Substitutions in a minibinder against a GCN5-related N-acetyltransferase

The target is a GCN5-related N-acetyltransferase from Burkholderia vietnamiensis.

Target sequence: MSDAIVTPRLICKPLKEEHASLMFPLLQDQRIYEHIPDQKPESVERLRERYQALVRGNTRNPSELWLNWILFIKNGKVPIGYFQATIQDNYCSIGYVIGSPYWRQHYGSEACLHLITELFATYPFTFIQAEIDTRNHASLEFVKKMGFIHKSFDEANNDEVFETTRSAWQKIVCARAK

Starting binder sequence: MVTIATVSQIKLLKRMNKAAKKLHENFGMSEDELLEYVKENFPDLQIQYAYSDSELLALIRKGLK

Backbone model:
Amino acid sequence: MSDAIVTPRLICKPLKEEHASLMFPLLQDQRIYEHIPDQKPESVERLRERYQALVRGNTRNPSELWLNWILFIKNGKVPIGYFQATIQDNYCSIGYVIGSPYWRQHYGSEACLHLITELFATYPFTFIQAEIDTRNHASLEFVKKMGFIHKSFDEANNDEVFETTRSAWQKIVCARAK
Amino acid sequence: MVTIATVSQIKLLKRMNKAAKKLHENFGMSEDELLEYVKENFPDLQIQYAYSDSELLALIRKGLK
């Protein structure tokens, strides 16, 4: 997807390596990493190299598609987070980060509502999944409120696996419009 | 909050952390020994996801806590 996705308050731009300088300050907040096994980037240049790798995609398994967006507010001028999707076979796994100054303003739900809808409209997969550390209570509550259904516990990774389908999502979107 | 990386990347990091923690606990491997182990056995962290040696070492330290 090469075009920006526009929501009431967001412009979701496809990731480019030059977004690293804009995102670096936001990604210094350690609270982002409390329940994920990654660390803040060491420098803008290191983050740029990470973004270059993400843009390049999975060269060892090209059938696994990586999609990444930077989330902007204020008419595309202020970055507040990112959204990512990993597509393989009949599944799409999603994740997002909202920077701490922008929490509790429904930016996460706004991004998810529009990007998930666009993903189902653009790609043939049936299932979207979110895999969430059992200790990440805020994310667990969020996916339940978005209408995802608990499917399983991944013991190896200590993740709760939540899922929605194309048909279930269509019903969720219709219900929210009313 | 959800992941900042692809699902495959997060699962690879979790596998790496689990293996490193086991080796540390069972065999007393130092952080430097664990770094070399991770580079040898999880090469996609550097090849596919562009982690530097210092970044891998930091991740190993985080996983041992």

All structures are predictions, and every outcome comes from comparing them rather than from measurement.

V2M and Q48Y: predicted binding deteriorates versus the template, meaning the best design so far, here the starting binder. V2 lies against target G95 and pairs its backbone with target Y96, whereas M2 settles among target W103, A138 and S139. In helix 3, Y48 leans on target R60, giving up the glutamine's hydrogen bonds to target T59. Either change could be responsible, and neither is kept.

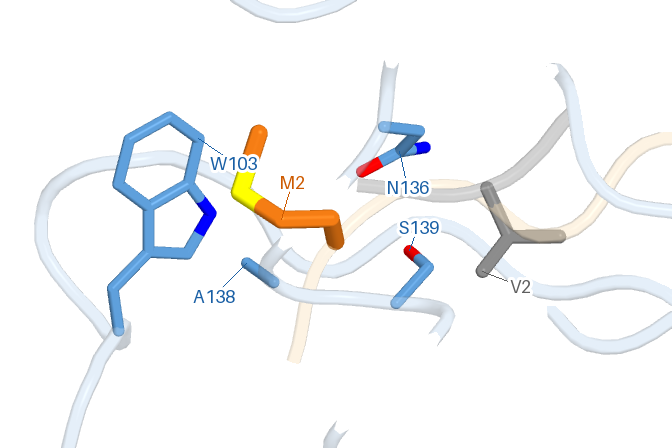
V2M near target W103, N136, A138 and S139, with the old binder overlaid on the new pose, the old side chain gray, the new one orange and target residues blue. Only one of the repeated predictions is pictured each time, with dashes for its possible hydrogen bonds; only those that persist from model to model count as bonds in the text.

Should M1G and N17S be adopted, the target is expected to be held about as tightly. The binder's first residue loses a backbone hydrogen bond to target N136, and position 17 loses a glancing contact with target P37. Neither seems important in this pose, and the template stays.

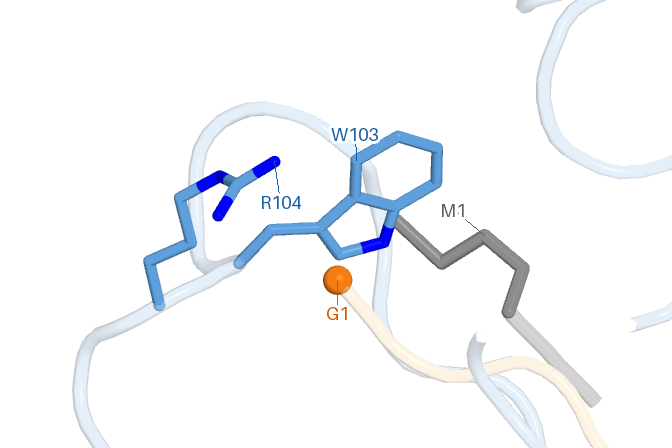
M1G near target W103 and R104, with the binders overlaid.

Relative to the template, I4M, A5M and E55D strengthen the modelled association. A5 only grazes target Q84, while the longer M5 finds a hydrophobic partner in target I36. M4 gives up the isoleucine's contacts with target Y82 and V97. D55 keeps the salt bridge to target R46 and no longer presses against the like-charged target E42, though it remains close. Better packing at 5 or less repulsion at 55 may explain the gain. This mutant becomes the template.

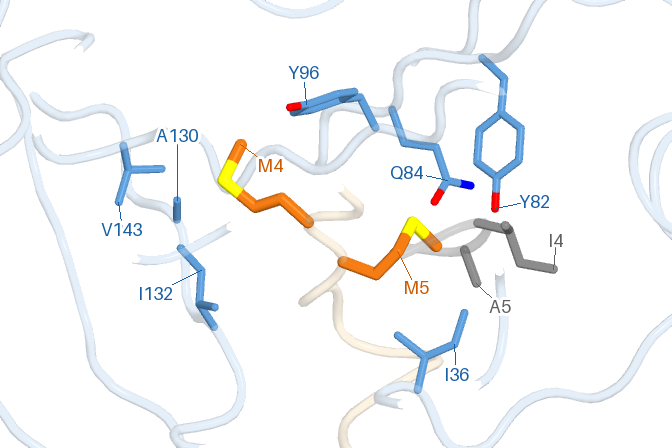
I4M and A5M near target I36, Y82, Q84 and Y96, with the binders overlaid.

With M1G and V2G, predicted binding comes out stronger than for the template. Side-chain contacts with target W103 and Y96 disappear, the pose shifts, and both glycines hydrogen bond to target Y82 through their backbones. Binder T3 also gains contacts with target L27 and D38. A small, flexible tip probably lets the N-terminal loop seat better. Both substitutions are carried forward.

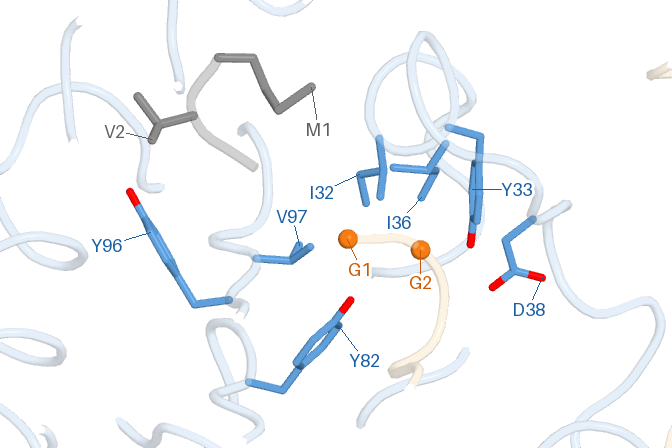
M1G and V2G near target D38, Y82 and Y96, with the binders overlaid.

Consider I10V and I47F, which together worsen computed binding. V10 still meets target P37, but with a smaller side chain, and F47 merely brushes target R56 and R60, where isoleucine had no steady partner. The N-terminal loop loses backbone hydrogen bonds to target D38, Y51 and Q84, though the local contacts do not explain why. The template is unchanged.

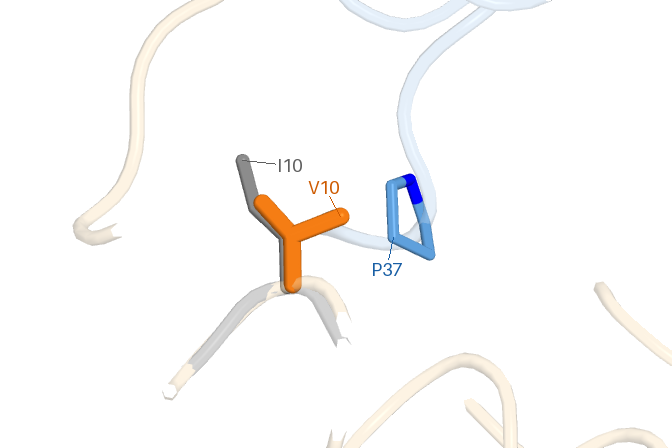
I10V beside target P37.

M5R, I10T, K14N and Y51F: predicted binding deteriorates sharply versus the template. N14 loses the lysine's salt bridge to target D159, which pairs with binder R5 instead. T10 brings a polar group to target P37, and F51 lacks the hydroxyl that bonded to target R50. The pose also shifts, separating the terminal glycines from target Y82. Any of these could contribute, and the mutant is dropped.

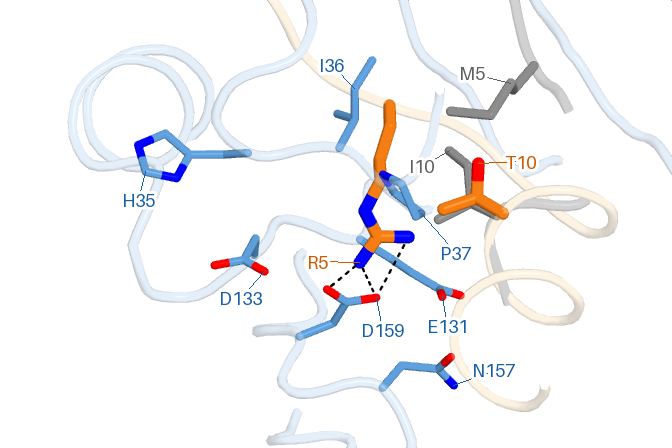
M5R and I10T near target I36, P37 and D159, with the binders overlaid.

Should M4L, D44F, D55E and A58E be adopted, the target is predicted to be held far more weakly. M4 by now occupies a pocket lined by target L15, L54, N68 and Y82. Leucine sits there too, but without the backbone hydrogen bond to target Y82. F44 cannot keep the salt bridge to target R60, E55 again crowds target E42, and position 58 still hardly reaches target Q39. Poorer loop seating and poorer charge matching may add up. None is kept.

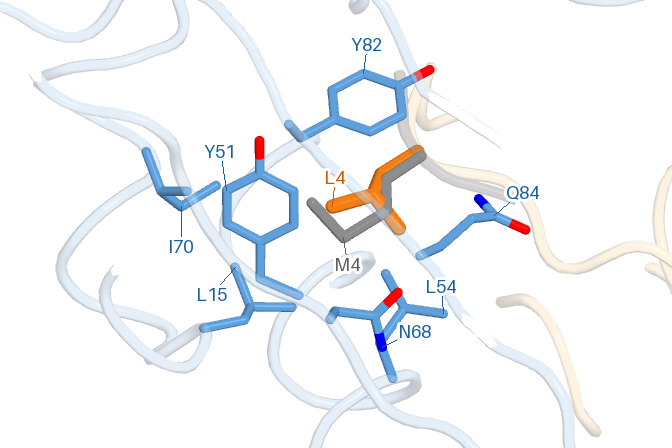
M4L among target L15, L54, N68, Y82 and Q84.

Relative to the template, D44E and I47E leave the modelled association about the same. E44 still touches target R60 but loses the salt bridge, while position 47, previously without a partner, gains one to that arginine. The charge pair appears simply to move along helix 3, and the template stays.

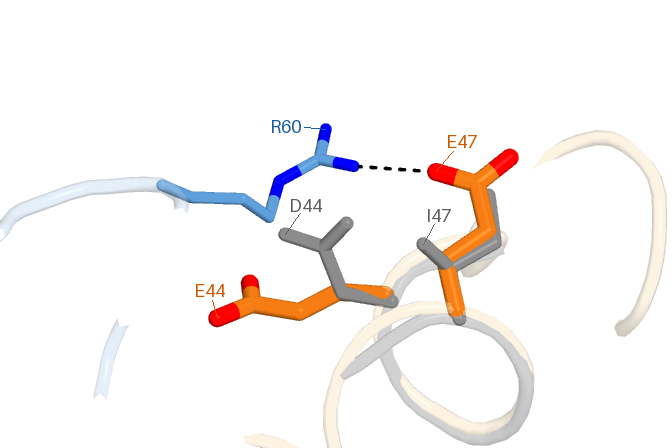
D44E and I47E beside target R60.

With T3G, V7A, I47E and G63A, computed binding comes out stronger than for the template. G3 sheds the threonine's contacts with target L27, P41, L47 and R50, but all three terminal glycines now hydrogen bond to target D38, and binder M4 reaches target Y51. A7 leaves target S93 and adds a backbone bond to target T86. E47 pairs with target R60, this time with binder D44 retained, while position 63 stays out of contact. Loop seating and the added charge pair are both plausible causes. This mutant becomes the template.

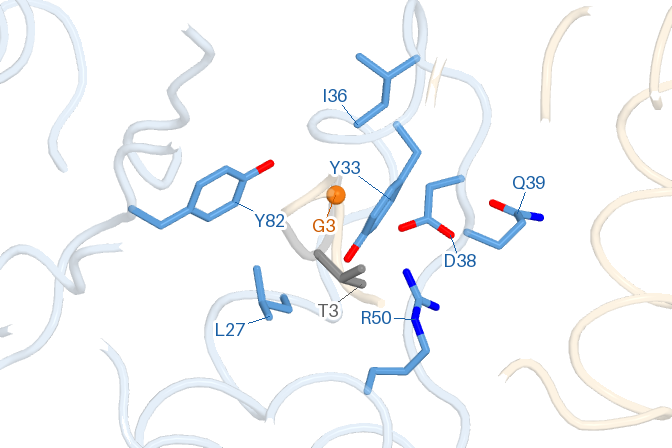
T3G near target L27, D38, R50 and Y82.

Consider I10F and A50W, which greatly worsen predicted binding. F10 spreads from target P37 onto I36, and W50 rests on target A53 without the alanine's backbone bond to target R46. Binder E47 loses its salt bridge to target R60, and binder Q48 its bond to target G57. The bulky rings may displace helix 3 from these partners. Both are discarded.

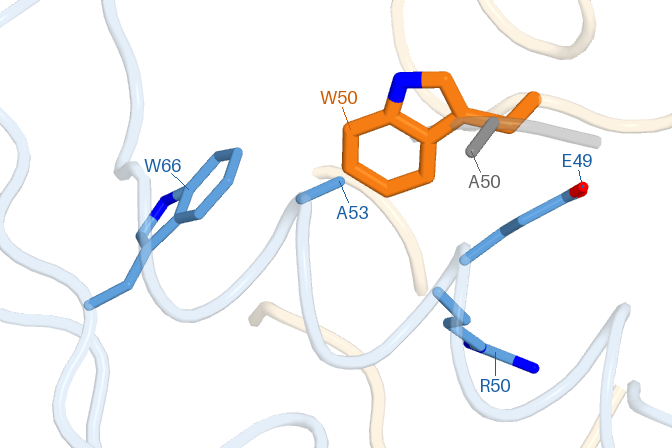
A50W near target E49, R50, A53 and W66.

M4V and S54A: modelled binding falls below that of the template. The short, branched valine no longer reaches target L15 or Q84 and loses the backbone bond to target Y82. In helix 4, alanine removes the serine's hydrogen bond to target E42. An underfilled pocket, the missing hydroxyl or both may be the cause, and the template stands.

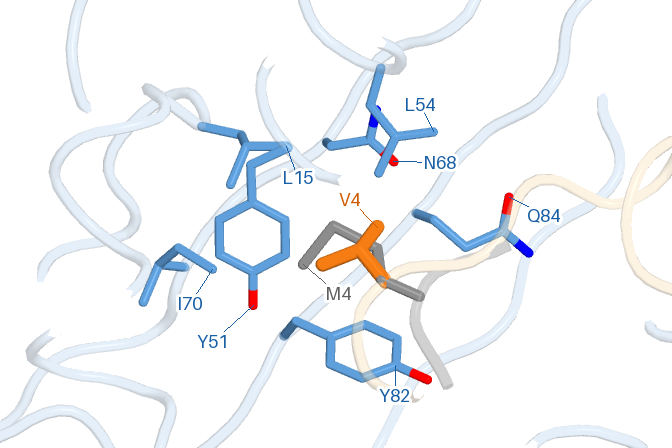
M4V among target L15, Y51, L54, N68, Y82 and Q84.

Should R15E and D44E be adopted, the target is expected to be held about equally tightly. Position 15 has no lasting target contact with either charge. E44 again touches target R60 without a salt bridge, a loss that binder E47 may cushion. Neither substitution is carried forward.

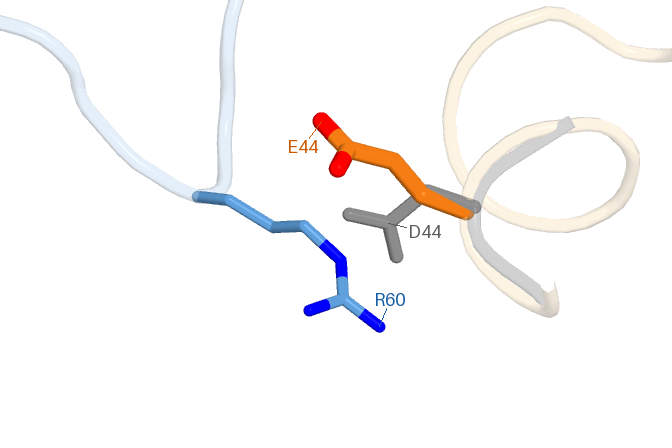
D44E beside target R60.

Relative to the template, A7P, S8R, L13A and S52R weaken the predicted association. Proline, which has no amide hydrogen, loses the backbone bond to target T86, and R8 loses the serine's bond to target E64. A13 offers target P37 less surface. R52 gains a salt bridge to target E49, but swaps a hydrogen bond to target R46 for a close approach of like charges. The losses seem to outweigh the gains, and the mutant is set aside.

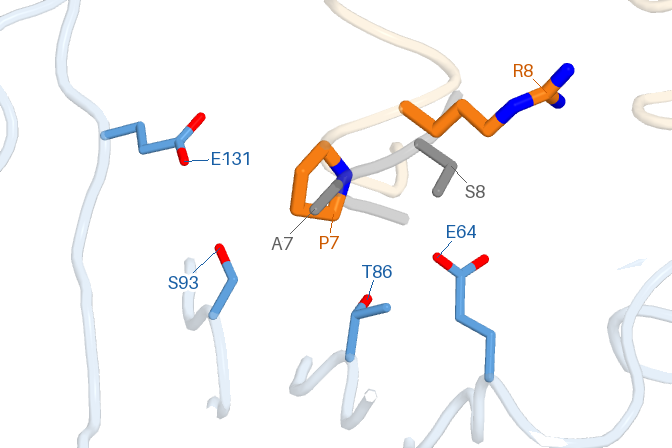
A7P and S8R near target E64, T86, S93 and E131.

With Q9M, S52A and L59I, computed binding comes out weaker than for the template. M9 lies along target R50, which the glutamine only skimmed, and I59 keeps the leucine's contacts with target D38 and Q39. A52 loses the hydrogen bond to target R46. That loss is a plausible cause, shared with S52R, although neither mutant isolates it. The template stays.

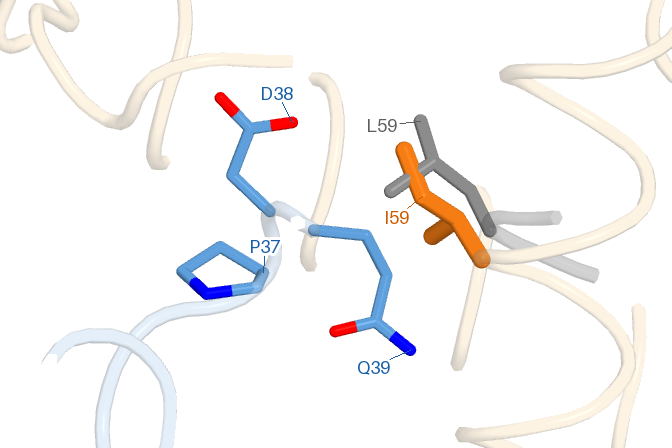
L59I beside target P37, D38 and Q39.

Consider G1I, M5Y and K11P, which make predicted binding much worse. I1 loses the backbone bond to target D38, and Y5 keeps target I36 but leaves P37 and D38. P11 removes the salt bridge to target E131 and may distort helix 1. The pose shifts, with the N-terminal loop moving toward target Y96, N136 and S139, near where it began. All three are dropped.

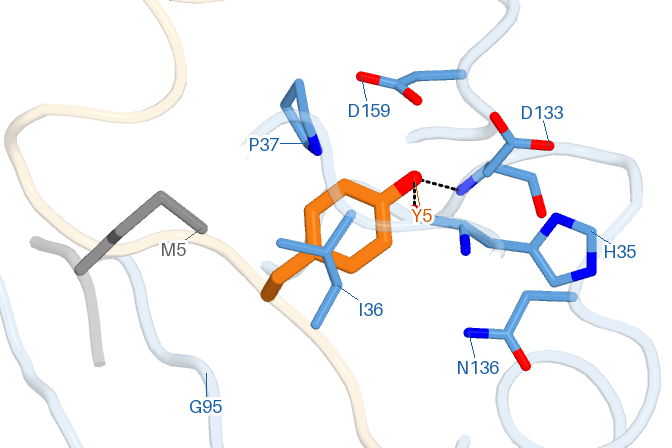
M5Y near target I36, P37 and D133, with the binders overlaid.

K18E and L59I: predicted binding holds steady versus the template. E18 loses the lysine's hydrogen bond to the backbone of target A156, apparently at little cost. I59 stays against target D38, while binder A58 takes up the contact with target Q39. This suggests that L59I was not the main problem when combined with Q9M and S52A. The template is retained.

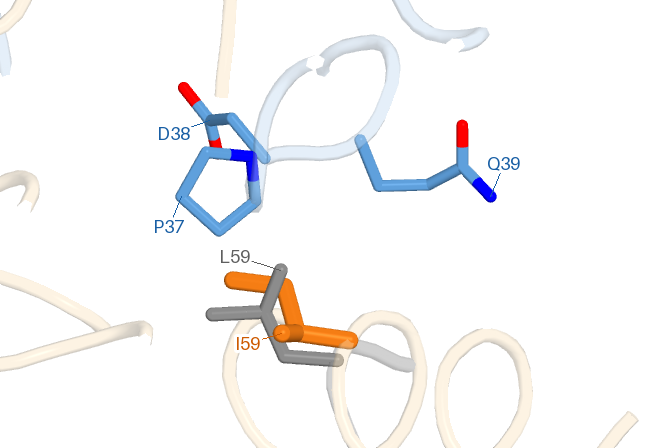
L59I with target P37, D38 and Q39.

Should T6S, E47D, Y51F and K62N be adopted, the target is predicted to be held more weakly. S6 adds a hydrogen bond to its existing partner, target W66, but the shorter D47 loses the salt bridge to target R60. F51 again forfeits the bond to target R50, and N62 lacks the lysine's bonds to the backbone of target Y33, I36 and D38. These polar losses probably dominate, and the mutant is not kept.

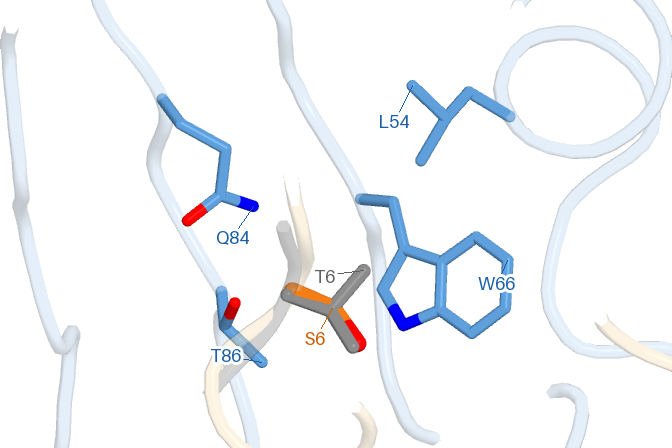
T6S near target L54, W66, Q84 and T86.

The best design carries M1G, V2G, T3G, I4M, A5M, V7A, I47E, E55D and G63A. It is predicted to bind far better than the starting binder, and its interface is modelled with confidence.

Final binder sequence: GGGMMTASQIKLLKRMNKAAKKLHENFGMSEDELLEYVKENFPDLQEQYAYSDSDLLALIRKALK

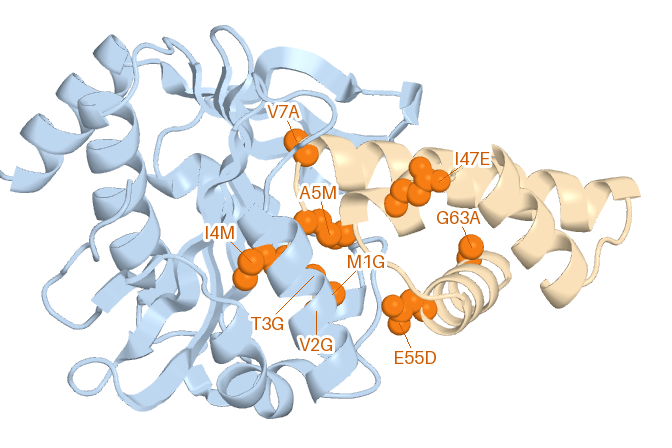
The final complex, with the target pale blue, the binder pale orange and side chains that differ from the start as orange spheres.

Because the substitutions come in groups, preferences at single positions are inferences. The predictions favor glycines at binder positions 1 to 3, whose backbones bond to target D38 and Y82. They favor a long, unbranched methionine at 4 for the pocket around target L15, Y51, L54 and Y82, another at 5 against target I36 and P37, and a small alanine at 7 beside target T86. Along helix 1, the preferred design keeps medium-sized aliphatic side chains at 10 and 13 on target P37, and lysines at 11 and 14 for target E131 and D159.

The rest of the favored interface is largely polar: acids at binder 44 and 47 for target R60, glutamine at 48 for target T59, hydroxyls at 51, 52 and 54 for target R50, R46 and E42, aspartate at 55 for target R46, and lysine at 62 for the target backbone. The predictions disfavor mutants that enlarge the N-terminal tip, put branched residues at 4 in the final pose, add aromatic bulk at 5, 10, 44 or 50, place proline in helix 1, or strip several of these polar contacts at once.